# Fitting a nanobody to the charged sheet of a methyltransferase

How does a binder grip a surface where greasy and charged side chains sit side by side? This methyltransferase site mixes aromatic and aliphatic residues with arginines and carboxylates, spread over β-strands and their loops. A binder has to cover the nonpolar patches without stranding the charges away from water.

The target sequence: MSGQETAREFTSQMAVRRGRWRLYVALLGTTERWPEHSFNRALPVPTFTERADALSALGFELLPGAEWTWTEDSETHGDPSSAVLLIAETRVRSRAGVGA

The starting nanobody: EVQLVESGGGVVQPGGSLRLSCAASGFEFGYYAMYWYRQAAGIERELIASILGPSSTLYADSVKGRFTISRDNSENTMYLQMNSLRAEDTGLYYCVKNKGDDGAPSSDDEYLHWGQGTLVTVSS

Predicted structure:
């Protein structure tokens, strides 16, 4: 493995907000805009293939063995009647040869 | 009118702790992802932590394991607990909200609401 690729991994998240699933790659510790793709729908939840294709178009790929994990939250702390936040996340790396 | 007011900054020795607060008003706080940025002298601002929901957080490698972002949506307040502080943590700390209606921050200042910042100084 090249030291460059093993030294830089990223978190990608996918969340539904205002009726749209959005997938993005978190670029923390920088001022860069996070790469993002919108699926423009609430249902059905984007498939594994759709997520992988979106990541590839953004210049990323899942790390070997990475899986999507889900977090469920309430928007208002201590208020179980508030909206439920659903967030999926995985680990990704930059694809070789991105941008050409 | 969106307002973001940071507090809790101060002077602390290396290895010490500080807790920053951000009081938010003028928008539906629990609906938006929130962010902490920091800026050391002579360096561009950097995004160090984000929170989407109360347990949905991301951290820059430079602060991971030492800083904890949290929010209390019933109080419209976001927090940053900073432990094991180092000299390189010195800087202005900003509470930030995206002007857009998504959870991903923009790198363009025109699309972000910024607080005025609170100064953290880590020195012996």
């Amino acid at each position: 493995m090249s030291g460059q690729e093993t030294a830089r991994e990223f978190t990608s998240q996918m969340a539904v907000r205002r009726g749209r699933w959005r997938l993005y790659v978190a670029l923390l510790g920088t001022t860069e805009r996070w790469p993002e793709h919108s699926f423009n729908r609430a249902l059905p939840v984007p498939t594994f293939t759709e997520r992988a294709d979106a990541l590839s178009a953004l210049g990323f790929e899942l790390l070997p063995g990475a899986e999507w994990t889900w977090t469920e939250d309430s928007e208002t702390h201590g208020d179980p009647s508030s909206a439920v936040l659903l967030i999926a996340e995985t680990r990704v790396r930059s694809r070789a040869g991105v941008g050409a | 009118e969106v307002q973001l007011v940071e507090s809790g900054g101060g002077v602390v020795q290396p290895g010490g702790s500080l807790r920053l607060s951000c009081a938010a008003s003028g928008f539906e706080f629990g609906y938006y992802a929130m962010y902490w940025y920091r800026q050391a002298a002579g360096i561009e601002r950097e995004l160090i932590a984000s929170i989407l929901g109360p347990s949905s957080t991301l951290y820059a490698d430079s602060v991971k394991g030492r800083f904890t972002i949290s929010r209390d949506n019933s109080e419209n307040t976001m927090y940053l607990q900073m432990n094991s502080l180092r000299a390189e943590d010195t800087g202005l700390y900003y509470c930030v909200k995206n002007k857009g209606d998504d959870g991903a921050p923009s790198s363009d200042d025109e699309y972000l609401h910024w607080g005025q910042g609170t100064l953290v100084t880590v020195s012996s």

All structures and outcomes here were computed, so gains and losses describe predictions and not measured affinities. Numbering is sequential along each chain, and residues belong to the nanobody unless marked as the target's.

In the starting model, framework L47 made backbone hydrogen bonds with target G29 and T30. CDR2 lay against target T11, D73 and I87, while CDR3 reached target R22, Y24 and W34. Each variant was built on the running best, initially this design, and compared with it.

## 1. P54S + S56T + L58N

These swaps brought a large predicted loss. P54, S56 and L58 had rested on target D73, I87 and T11, respectively. The variant could not be placed reliably, so its new contacts were unknown.

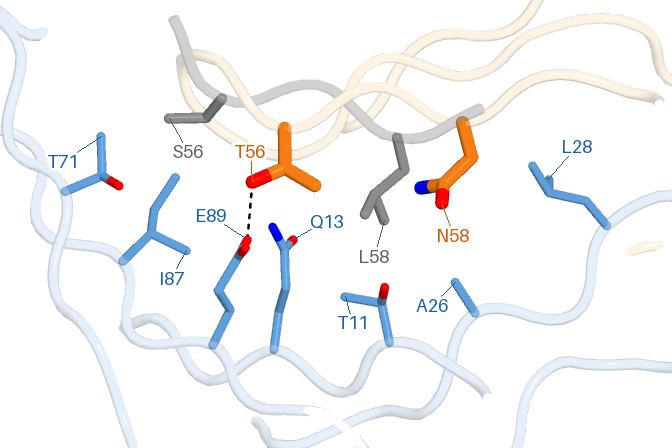
L58N and S56T near target T11, L28 and I87, with old side chains in gray, new ones in orange and target residues in blue. Throughout, dashed lines are the polar contacts of just the one model drawn; the text counts only contacts that most of the models share.

## 2. L52D + P54N + L58H

This set was expected to hurt badly. L52 had touched target R17 and I87. Making three nonpolar CDR2 residues polar may have weakened packing, though no dependable model emerged to show it.

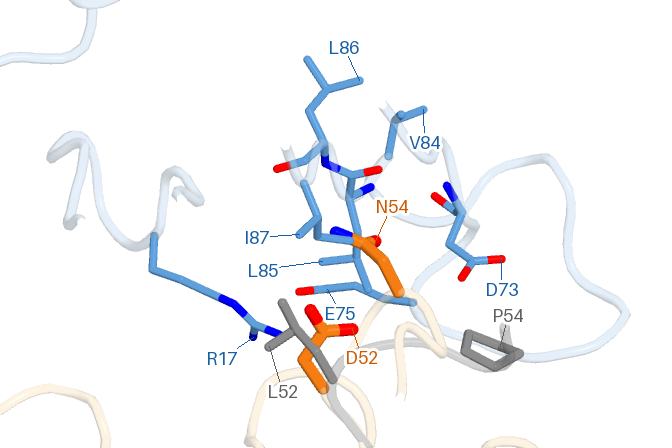
L52D and P54N near target R17, D73 and I87, with the variant laid onto the earlier pose.

## 3. S50H + G53R + D101E

The prediction hardly moved. H50 met target W34 more fully than serine had, and E101 formed a salt bridge to target R18 in place of those to R20 and R22. R53 added packing but brought its positive charge near target R17, perhaps cancelling any benefit.

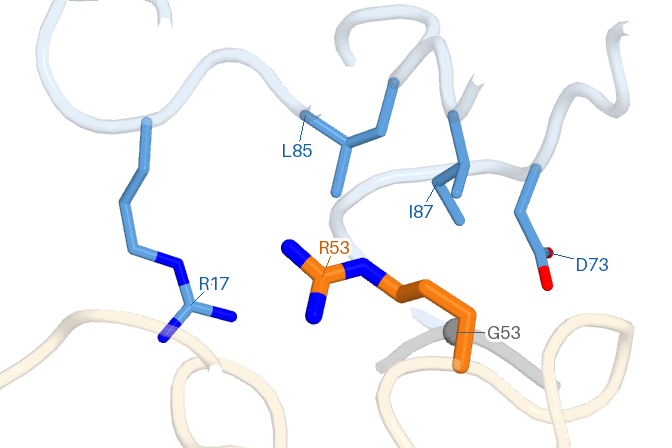
G53R among target R17, D73, L85 and I87.

## 4. Y32W + G53A + S56V

Neither gain nor loss was predicted. A53 leaned on target D73 and V56 added target T71, but W32 lacked tyrosine's hydrogen bond to target R18, suggesting an even trade.

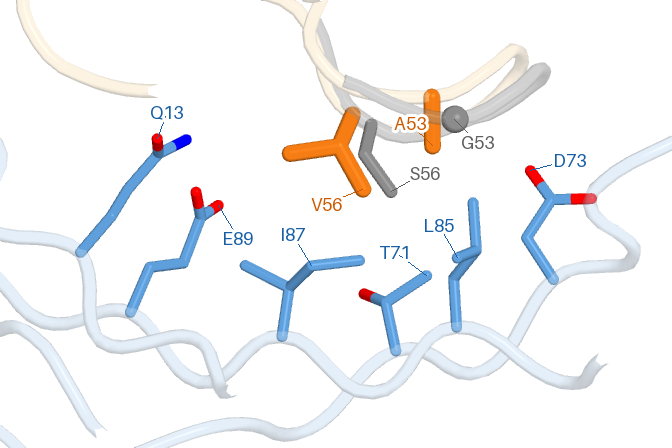
S56V and G53A beside target T71, D73 and I87.

## 5. P54S + S55R + D102G

The result was a predicted loss. The swaps removed the S55 hydroxyl at target D73 and the D102 carboxylate that paired with target R22. The new placement was too uncertain to show which swap mattered.

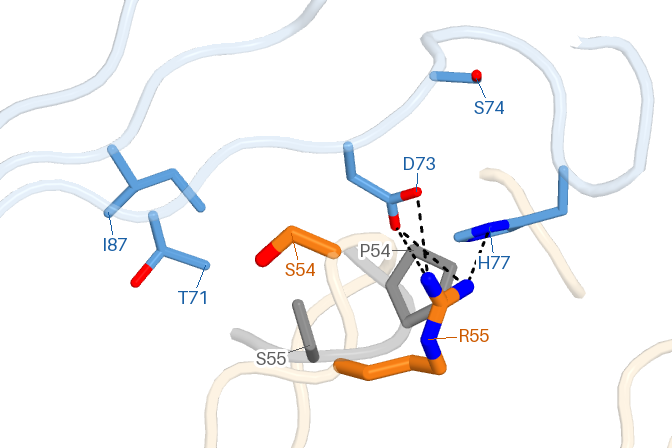
S55R and P54S near target T71, D73 and H77.

## 6. L52A + L58N + A104P

A large predicted loss followed. Two contacting leucines went, along with the alanine that sat against target Y24 and W34. Proline restricts the backbone and might have distorted CDR3, but there was no trustworthy complex to inspect.

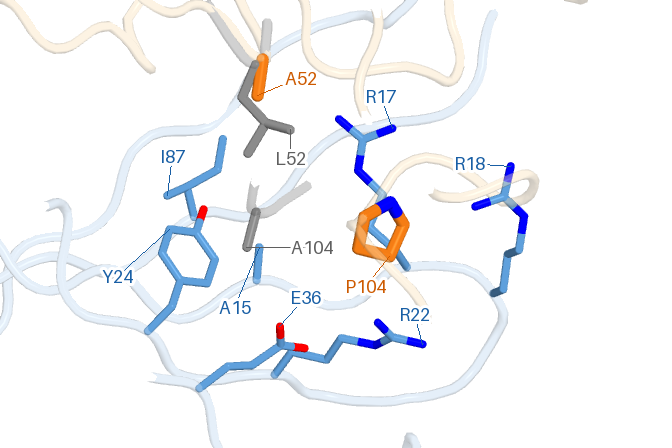
L52A and A104P near target R17, Y24 and I87, with the variant superimposed on the earlier pose.

## 7. G30R + S50A + P54S

These swaps, too, were expected to hurt severely. G30 and S50 had only grazed target E75 and W34, while P54 touched target D73. With the new arrangement unresolved, those modest contacts did not explain the size of the loss.

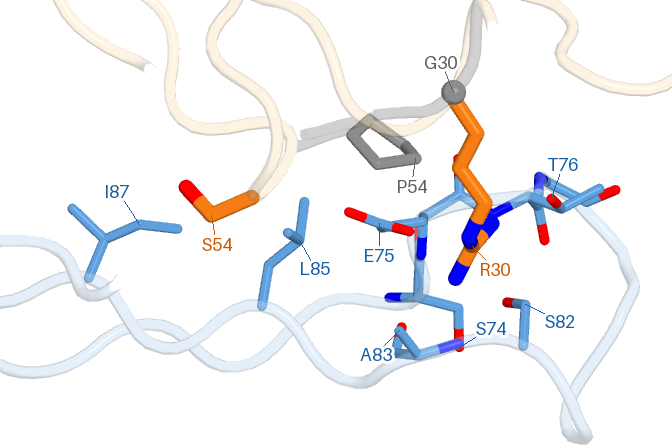
P54S and G30R near target E75, H77 and L85, with the variant laid onto the earlier pose.

## 8. P54S + L58N + A104P

The predicted loss was again large, and the binding geometry uncertain. All three original residues had touched the target. Every variant replacing L58 had now fared very poorly, hinting that leucine suited the spot beside target T11, although it was never swapped alone.

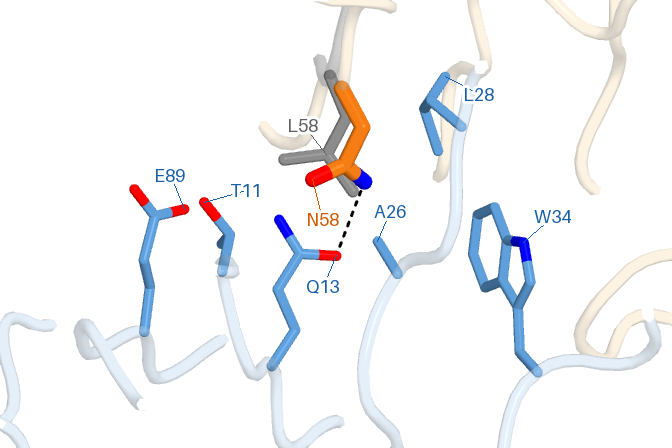
L58N beside target T11, Q13 and L28.

## 9. Y31D + Y59F + S107R

Predicted binding stayed about level. D31 kept the backbone hydrogen bond to target R17 but lost contact with target E75, and position 59 remained peripheral. R107 gave up serine's hydrogen bond to target R33, possibly offset by a new one between L52's backbone and target R17.

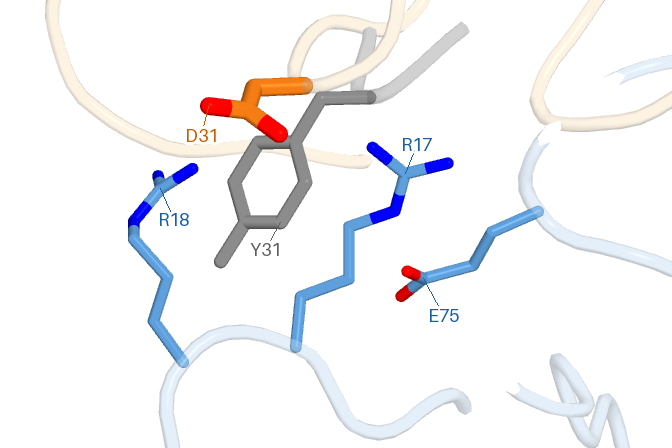
Y31D with target R17, R18 and E75.

## 10. Y35I + P54S

This pair was expected to hurt. Y35 had only brushed target W34, and P54 had rested on target D73. The variant found no convincing placement, leaving the cause open.

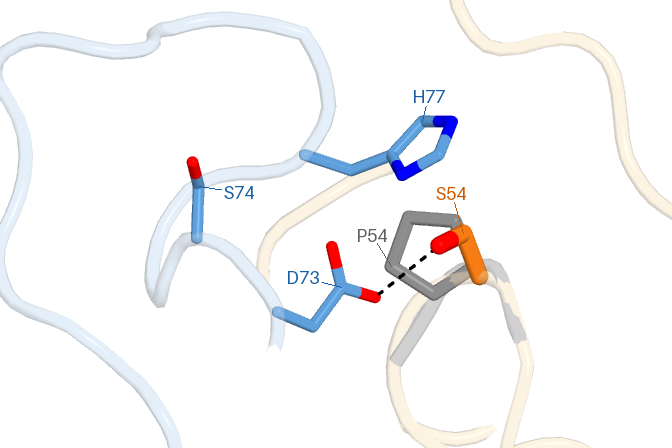
P54S near target D73, S74 and H77.

## 11. P54S + S55G + A104P

Here the prediction was another loss. The swaps altered both residues contacting target D73 and the alanine against target Y24 and W34. The model was too unreliable to separate their effects.

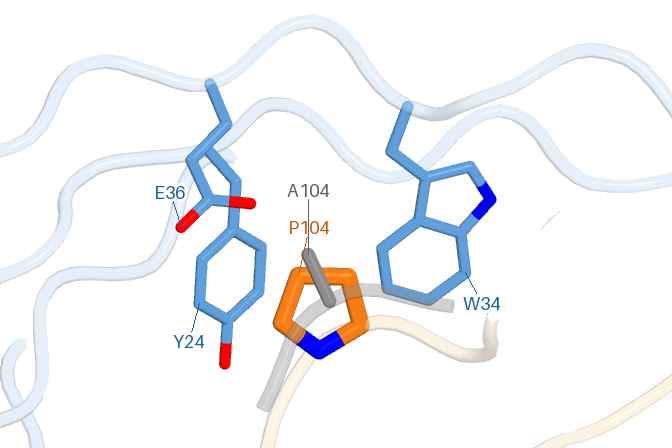
A104P beside target Y24, W34 and E36.

## 12. G53N + D102Q

Little change was predicted, and the start remained the running best. Q102 traded the salt bridge with target R22 for a hydrogen bond to target R17, also removing a negative charge near target E36. N53 gained contact with target D73 as P54 lost it.

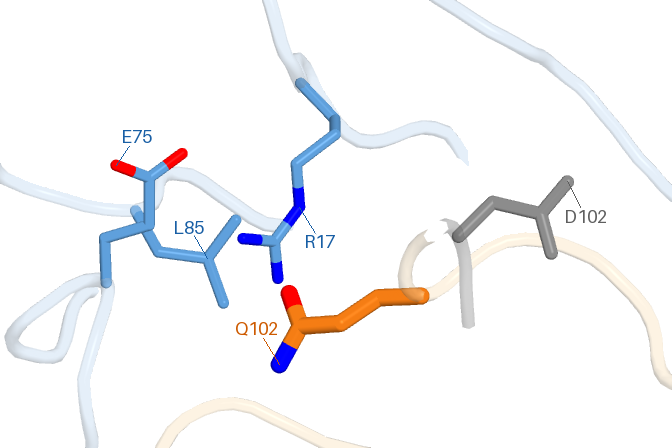
D102Q near target R17, E75 and L85, with the old binder laid onto the new pose.

## 13. S56V + D102S + G103L

This combination gave a predicted gain and became the running best. Where D102 had held a like charge near target E36, S102 made a hydrogen bond, at the cost of the salt bridge to target R22. G103 had scarcely reached the target, whereas L103 lay against target R17, R22 and Y24. The backbones of L103 and A104 also hydrogen-bonded to target E36, and V56 stayed on target I87.

Arginine's hydrocarbon stem and tyrosine's ring both offer surfaces that leucine can cover. Since removing D102's charge had not been enough in variants 5 and 12, the new packing and hydrogen bonds plausibly contributed, though no swap was isolated.

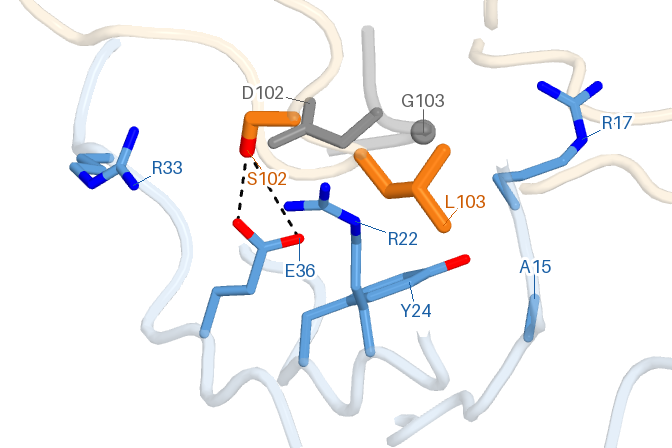
G103L and D102S among target R17, R22, Y24 and E36.

## 14. S55R + V56R

The two arginines were expected to make little difference and were not kept. R55 replaced serine's hydrogen bonds to target D73 with a salt bridge. R56 reached beyond target I87 to pair with target E89 and hydrogen-bond to target T69 and T71. Meanwhile, CDR3 lost its backbone hydrogen bonds to target E36. That loss, and the cost of pulling water off charges, may have absorbed the benefit.

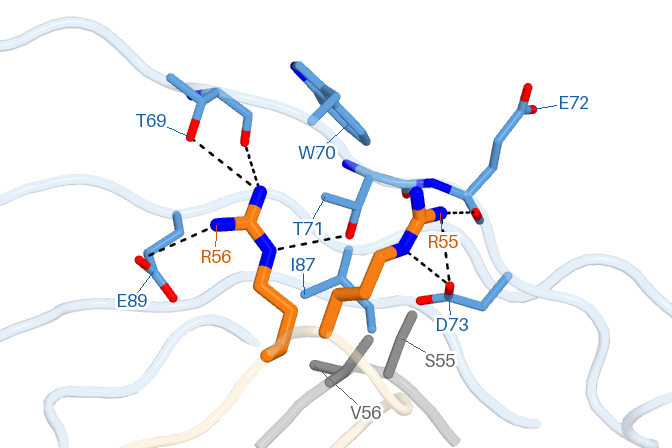
V56R and S55R beside target T69, T71, D73 and E89.

## 15. G30L + L52V + L103Y

A predicted loss left the running best in place. The nanobody adopted a different pose, with once-marginal position 30 lying on target T71 through D73, and position 52 moving to target W34. Y103 kept target Y24 but lacked leucine's contacts with target R17 and R22. So broad a rearrangement could not be pinned on one swap.

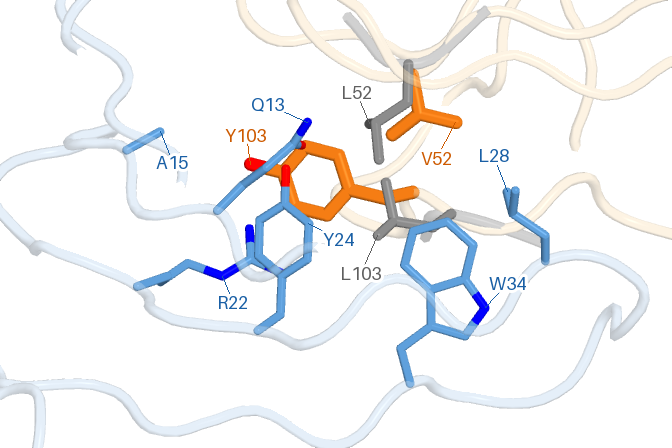
L103Y and L52V near target Q13, Y24 and W34, with the old binder superimposed on the new pose.

## 16. S50F + S55G + S106A

These swaps were expected to help, and all three were carried forward. F50 settled against target W34, which serine had only skimmed, and Y31 gained packing against target R17. G55 surrendered the hydrogen bonds to target D73, and L103 and A104 lost theirs to target E36. Position 106 made no lasting contact either way.

Burying one aromatic ring against another may have outweighed the lost bonds. Histidine had also reached target W34 in variant 3 without a net gain, so simply touching it was no guarantee.

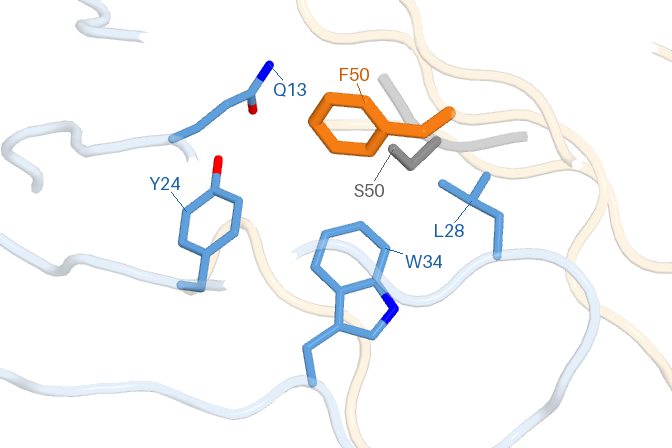
S50F among target Q13, Y24, L28 and W34.

## 17. L52S + P54S

The pair produced a predicted gain and was kept. In the running best, L52 had come to rest on target L85 and I87, and P54 on target H77. The smaller S52 only grazed target I87, while S54 lay against target D73. L103 now extended to target A15 and I87, although Y31 lost its backbone hydrogen bond to target R17.

Shrinking position 52 may have made room for L103, an opportunity absent from variants 2, 6 and 15, which lacked that leucine. P54S had previously appeared only in losing combinations, a reminder that a swap cannot be judged apart from its companions.

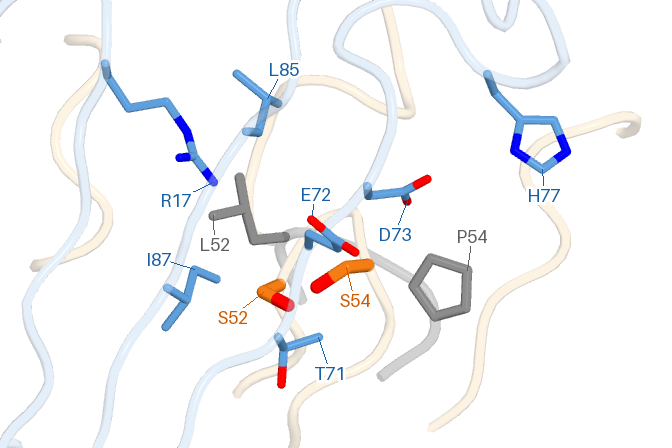
P54S and L52S near target D73, H77, L85 and I87.

## What the predictions favor

Variant 17 was the overall best, with a confidently modelled interface and a large predicted gain over the start. It carried S50F + L52S + P54S + S55G + S56V + D102S + G103L + S106A.

Its sequence: EVQLVESGGGVVQPGGSLRLSCAASGFEFGYYAMYWYRQAAGIERELIAFISGSGVTLYADSVKGRFTISRDNSENTMYLQMNSLRAEDTGLYYCVKNKGDSLAPASDDEYLHWGQGTLVTVSS

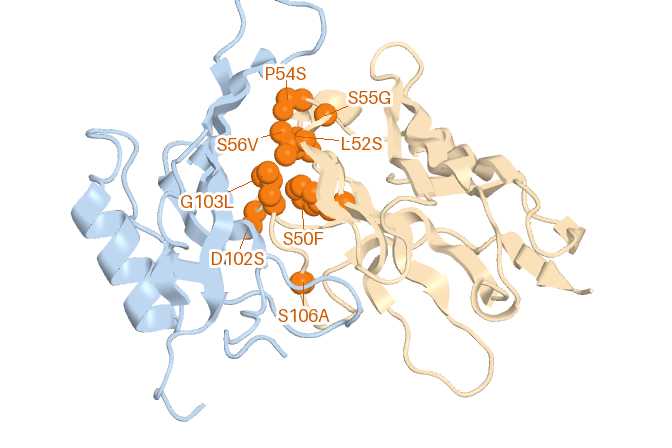
The final complex, with the target in pale blue, the binder in pale orange and side chains that differ from the start as orange spheres.

The predictions favored nonpolar cover for two target patches. L47, aromatic F50, small A104 and P105 gathered around target W34, with L58 and A60 on neighboring target L28. Aliphatic L103 spanned target A15, R17, Y24 and I87, accompanied by a small residue at 52 and by V56 on target T71. Polar partners served the charges: acidic D101 paired with target R18 and R22, and neutral S102 hydrogen-bonded to target E36.

Because swaps came in groups, the cautions are tentative. Polar replacements for L58 and proline at 104 appeared only in predicted losses, and added arginines never came with a net gain. The models favored covering the target's nonpolar surface with well-fitted side chains, keeping an acid at 101, and avoiding negative charge beside target E36.